Swaps in a small designed binder against PhzB 2

The target was phenazine biosynthesis protein PhzB 2 from Actinomycetes, and the site chosen on it posed a mixed chemical problem. Much of its surface was aromatic and greasy, with W86, F91, W94, W96, F122 and F158 all exposed to a partner. Threaded among these were charged residues: R51, R79, D82 and K89. A binder had to cover the greasy parts without leaving the charges unanswered.

The starting design was a minibinder of 65 residues. It met the target with one face of its second helix and with the loop at its C-terminal end, while its first helix made little steady contact. Every structure and every outcome below was computed: the changes in binding are predictions, and none was measured in a laboratory.

Each trial made one or more swaps in the template, meaning the best design so far. A swap was kept only if the new design was predicted to beat that template.

Target sequence: MADITGIAETAQSAESAATFAESRGESELRASNRAIVEQYMNTRGQDRLRRHLLFTEDGTGGLWTTETGQPIVITGRDRLGDHGQWSLKCFPDWVWTNIEVFETQDPNHFWVECDGEGTIRFPDYPDGHYRNHFLHSFLFENGKIKRQREFMNPCEQFRALGITVPQVKRADIPT
Starting binder, the first template: MSEELTPEQRRRLEAYLAAIEEVERLAEAIDEVEDPEERARLVDRFFDVLYAADAYLGYPVLSFP

The first trial combined D44L, Y51L and P65D. In the template, the binder's D44 hydrogen-bonded to the target's Q85 and lay against K89, Y51 covered I72 and W86, and P65, the last residue, sat among F91, W94 and W96, with its backbone hydrogen-bonded to R51. The triple swap was a poorer predicted binder, and the template stayed. The model gave no reliable arrangement for the new side chains. One likely factor was P65D, which put a charge among aromatic rings, but the three swaps were not separated.

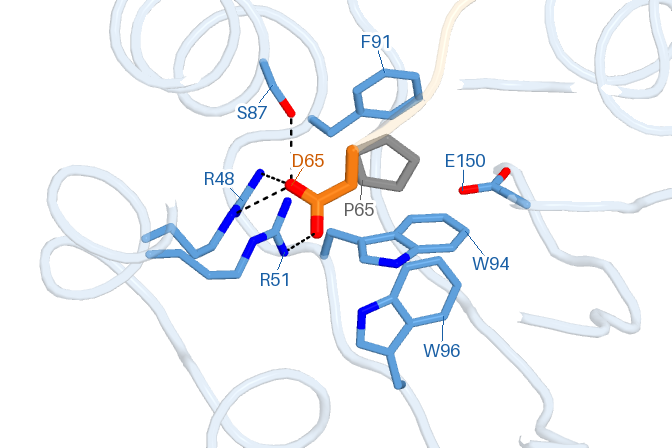
P65D on the binder, with the old side chain in gray, the new one in orange and target residues, including R51, F91, W94 and W96, in blue. Only one of the repeated predictions is pictured each time, with dashes for its possible hydrogen bonds; the text goes by what most predictions agree on, which may be fewer bonds.

The second trial was F46W, on helix 2. F46 had no steady contact with the target. Predicted binding stayed about level, so the template was kept. The new tryptophan's position could not be read with confidence. A residue with no steady contact probably had little to lose.

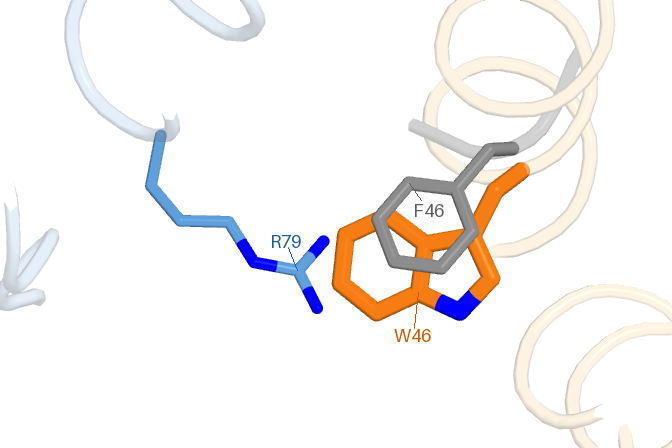
F46W on the binder, shown near the target's R79.

Next came P60A, in the C-terminal loop, where P60 rested on the target's E67 and T68. The computed change was negligible, and P60 remained in the template. In the new model A60 still touched E67, reached F158 instead of T68, and gained a backbone hydrogen bond to E67. These gains and losses may simply have balanced.

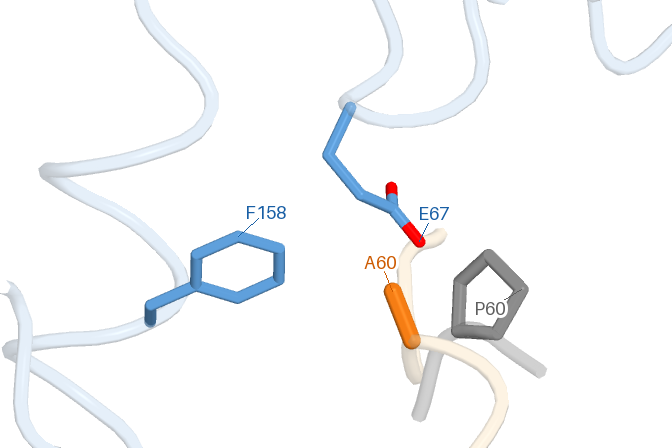
P60A on the binder, with the target's E67 and F158.

The fourth trial was F47T. F47 sat mid-helix and covered the target's D82, H83 and W86. The modelled interface neither improved nor deteriorated appreciably, and the template did not change. That was surprising for the loss of a large aromatic ring, and with no trustworthy pose for T47 the contacts did not explain it.

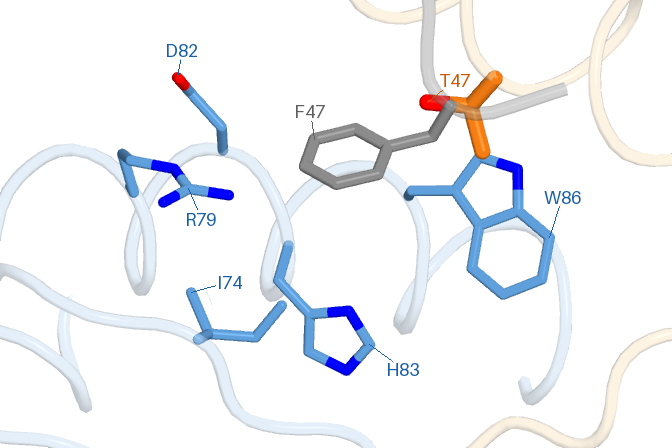
F47T on the binder, with the target's D82, H83 and W86 among the residues drawn.

The fifth trial paired G58F with P65E. G58, in the loop, had no steady contact, while P65 held the aromatic pocket described above. Computed binding went down, and the pair was dropped. Neither new side chain could be placed reliably. As with P65D, an acid among F91, W94 and W96 was a plausible problem, though the bulky F58 could also have contributed.

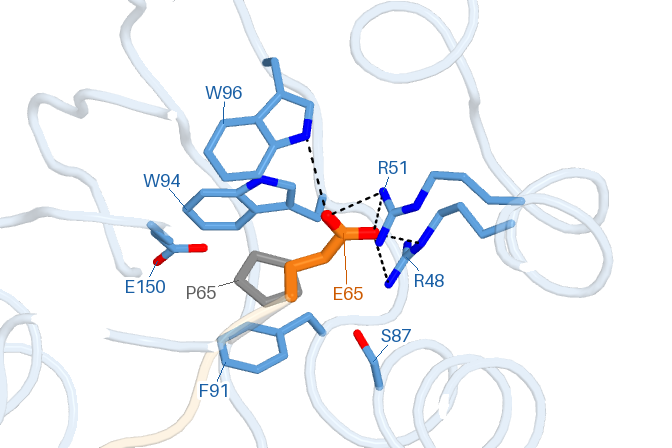
P65E on the binder, with the target's R51, F91, W94 and W96 among the residues drawn.

D48L was tried alone. The binder's D48 hydrogen-bonded to the target's W86, formed a salt bridge with K89 and touched P123. The swap was predicted to impair binding, so D48 stayed. No dependable contacts could be listed for L48, but leucine cannot pair with a lysine's positive charge, and that loss probably mattered.

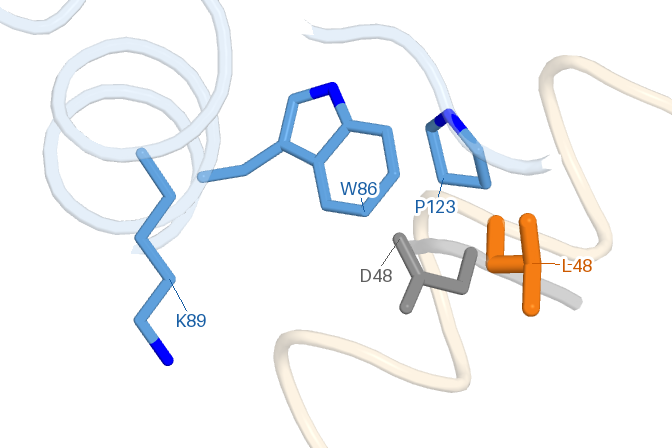
D48L on the binder, with the target's W86, K89 and P123.

F64D was also tried alone. F64, next to last in the chain, packed against the target's G62, L63, I74 and H83, and its backbone hydrogen-bonded to S87. Predicted binding was weaker, and the template was retained. The model could not settle D64 in place. A small charged side chain was likely a poor substitute for a ring among greasy neighbors such as L63 and I74.

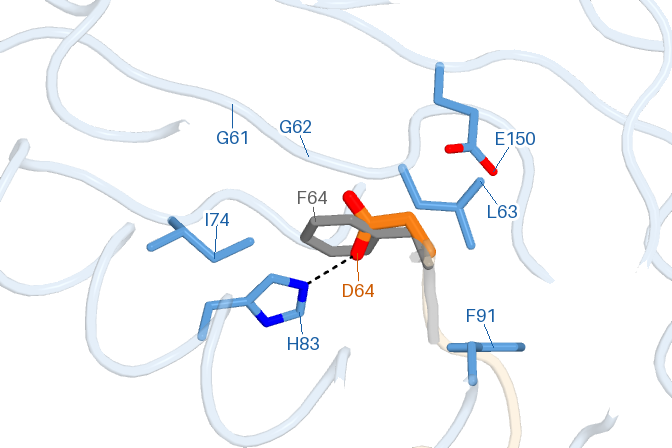
F64D on the binder, with the target's L63, I74 and H83 among the residues drawn.

The eighth trial joined F47L, Y51R and P65F. The first two replaced aromatic residues on helix 2 that both touched the target's W86, and the third put a ring in place of the final proline. The modelled interface deteriorated, and none of the three was carried forward. No new contacts could be trusted. Y51R probably cost something by putting a charge where a ring had covered I72, but the blame could not be divided.

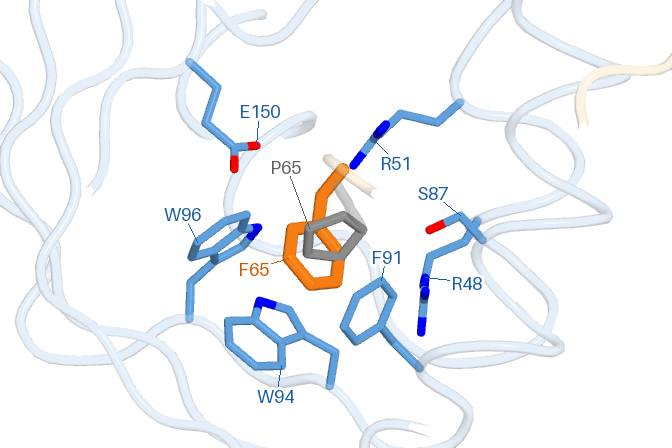
P65F on the binder, with the target's R51, F91, W94 and W96 among the residues drawn.

The ninth trial combined A27S, on helix 1, with V61P, in the loop. A27 had no steady contact, and V61 made only slight contact with the target's F122 and F158. The pair was a better predicted binder and became the new template. S27 still touched nothing steadily, whereas P61 now packed against F122 and Y125. That fuller contact with two aromatic rings was the likelier source of the gain, although V61P was not tested by itself.

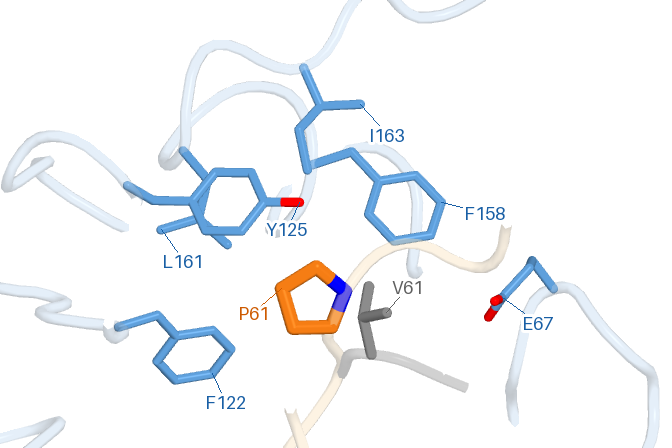
V61P on the binder, with the target's F122, Y125 and F158 among the residues drawn.

The tenth trial made P61I and L62A in this new template. P61 lay on F122 and Y125, and L62 filled a greasy patch formed by the target's L63, T66, P154, Q157 and F158. Computed binding went down sharply, and both swaps were discarded. Neither residue had a readable pose. Cutting leucine back to alanine probably left much of that patch uncovered, but P61I could have done harm as well.

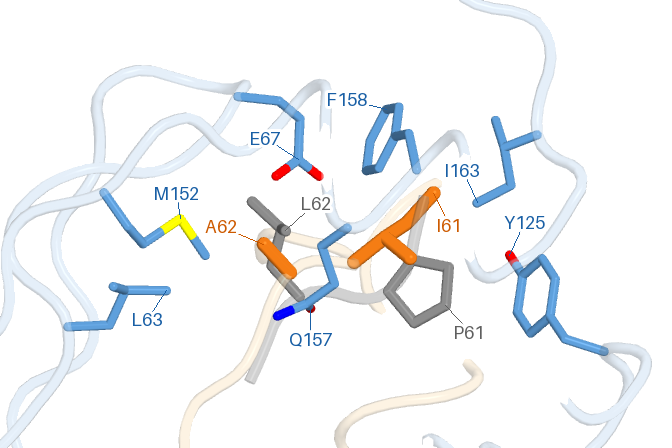
P61I and L62A on the binder, with the target's L63, Y125, Q157 and F158 among the residues drawn.

The eleventh trial was V43R, S63D and F64W. V43 touched the target's D82 and Q85, S63 touched W86, F91 and F122, and F64 held its greasy pocket. The combination was predicted to impair binding, and the template stood. Here the contacts were readable: W64 kept the pocket and added I72, and D63 hydrogen-bonded to H83 and W86. But R43 touched nothing steadily, and helix 2 lost R39's salt bridge with D82 and hydrogen bonds from A40 and D44 to Q85. Long, charged R43 may have disturbed the helix's seating.

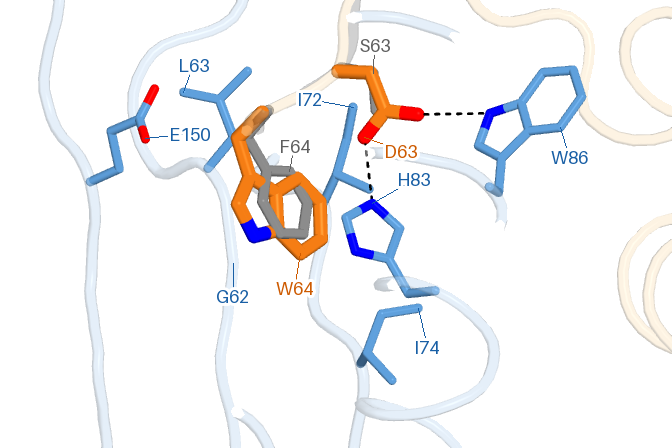
S63D and F64W on the binder, with the target's L63, I72, H83 and W86 among the residues drawn.

The twelfth trial brought together D44E, F47L and P61I. The template residues touched, in turn, Q85 and K89; D82, H83 and W86; and F122 and Y125. Predicted binding was far weaker, and all three swaps were dropped. No confident contacts emerged. D44E kept the negative charge, so loss of charge was an unlikely cause; the contacts could not say more.

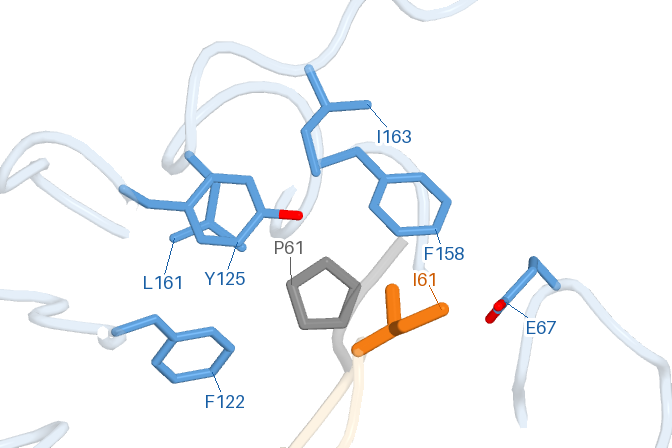
P61I on the binder, with the target's F122 and Y125 among the residues drawn.

The thirteenth trial made R39Y, V43A and P61A. R39 formed a salt bridge with the target's D82 but also lay near the like-charged R79; V43 touched D82 and Q85, and P61 touched F122 and Y125. The result was a much poorer predicted binder, and the template was unchanged. The new side chains had no reliable placement. Tyrosine could not replace arginine's charge opposite D82, which may have been part of the cost.

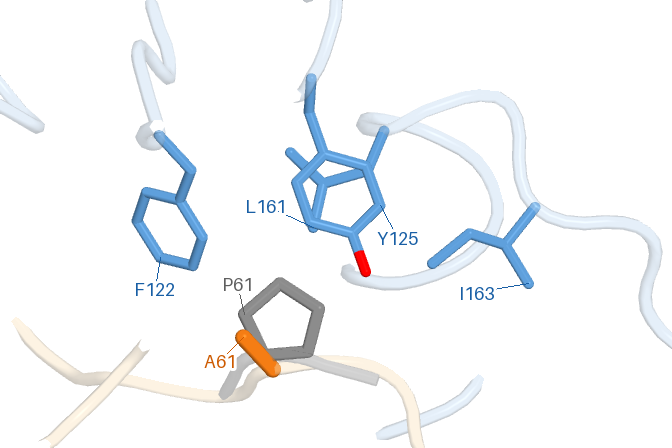
P61A on the binder, with the target's F122 and Y125 among the residues drawn.

A40E, on helix 2, was tried alone. A40 offered only a backbone hydrogen bond to the target's Q85. The swap was predicted to improve binding, and it entered the template. E40 kept that bond, packed against Q85 and formed a salt bridge with K89. D44 also paired with K89, while D48 gave up its own pairing there. Elsewhere S27 gained a hydrogen bond to R79, and F46 moved against R79. The added negative charge beside a lysine was the likely reason.

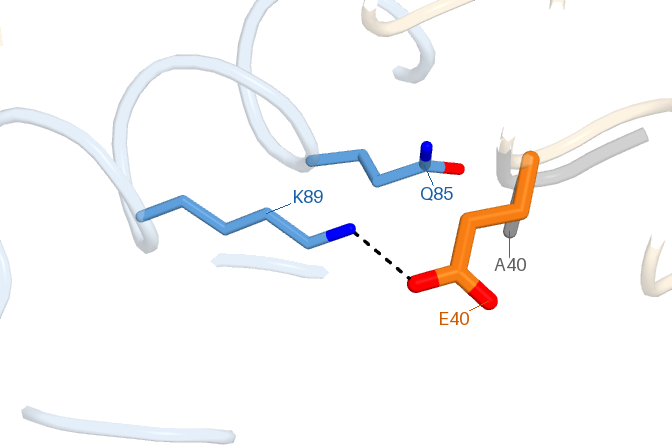
A40E on the binder, with the target's Q85 and K89.

The next trial combined A52G and D54W, near the end of helix 2, with P60G in the loop. Neither A52 nor D54 had a steady contact, and P60 touched the target's E67, F158 and I163. The modelled interface improved greatly, and all three swaps were carried forward. W54 now covered T66, T68, Q70 and I72, and G60 kept only a backbone hydrogen bond to E67. Y51 also reached F122. The broad new tryptophan contact probably helped, though its share was not isolated.

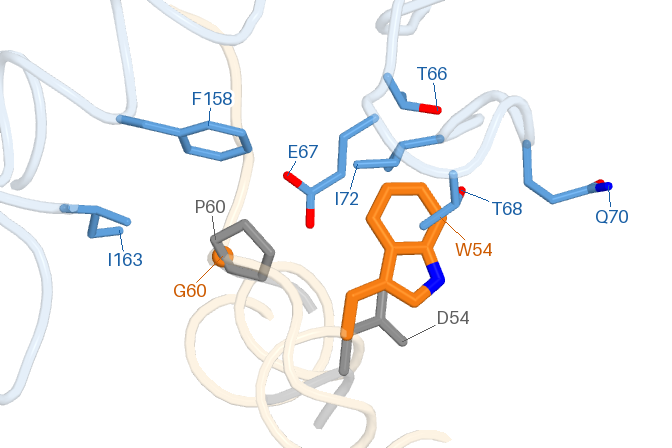
D54W and P60G on the binder, with the target's E67, T68, Q70 and I72 among the residues drawn.

The following trial made E40A, F47Y and W54P. In the template E40 paired with K89, F47 touched I74, R79, D82, H83 and W86, and W54 lay across T66, T68, Q70 and I72. Predicted binding fell by a large margin, and the template held. A40 kept only its backbone bond to Q85, Y47 lost I74 and R79, and P54 touched nothing steadily. Together the swaps gave up a charge pair and a wide aromatic contact, a probable but undivided cause.

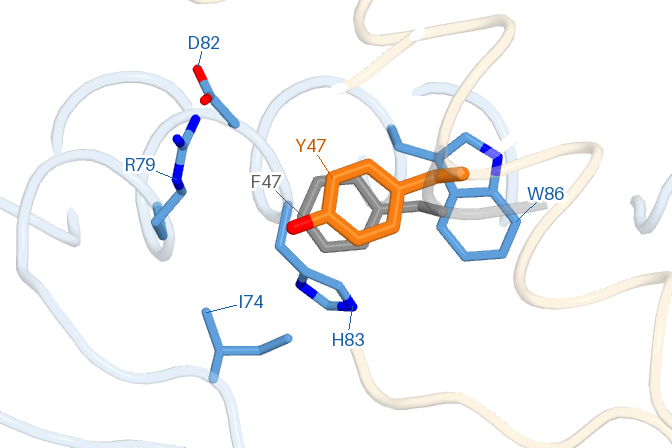
F47Y on the binder, with the target's I74, R79, H83 and W86 among the residues drawn.

That was the last trial. The best design was therefore the template carrying A27S, A40E, A52G, D54W, P60G and V61P, a far stronger predicted binder than the starting one.

Final binder: MSEELTPEQRRRLEAYLAAIEEVERLSEAIDEVEDPEERERLVDRFFDVLYGAWAYLGYGPLSFP

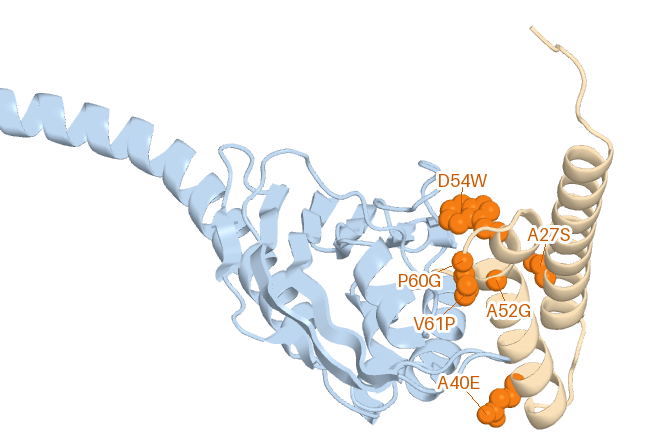
The whole final complex, with the target in pale blue, the binder in pale orange and the side chains that differ from the start as orange spheres.

What did this target want, as far as the predictions went? Along helix 2, they favored acids facing K89. A40E helped and D48L hurt, each on its own; D44 appeared to belong to the same group, but was changed only in company. R39 opposite D82 was likewise best kept, with the same doubt.

In the C-terminal loop, the predictions favored greasy side chains. F64 needed a large aromatic ring rather than an acid: F64D alone was harmful, while F64W kept the contacts within a losing combination. L62 seemed to need its bulk. At position 61, proline was favored over valine, isoleucine and alanine, and at position 65 over aspartate, glutamate and phenylalanine, though always with other swaps present.

Near the end of helix 2, a broad aromatic residue at position 54 looked valuable over T66 to I72, again without an isolating test. Positions 46 and 60 were more forgiving, and F47T made little difference alone, so F47's many contacts should not be taken as proof of its importance. The things to avoid were acids in the greasy loop pockets, loss of negative charge near K89, and confidence in any single swap that was only ever tested in a group.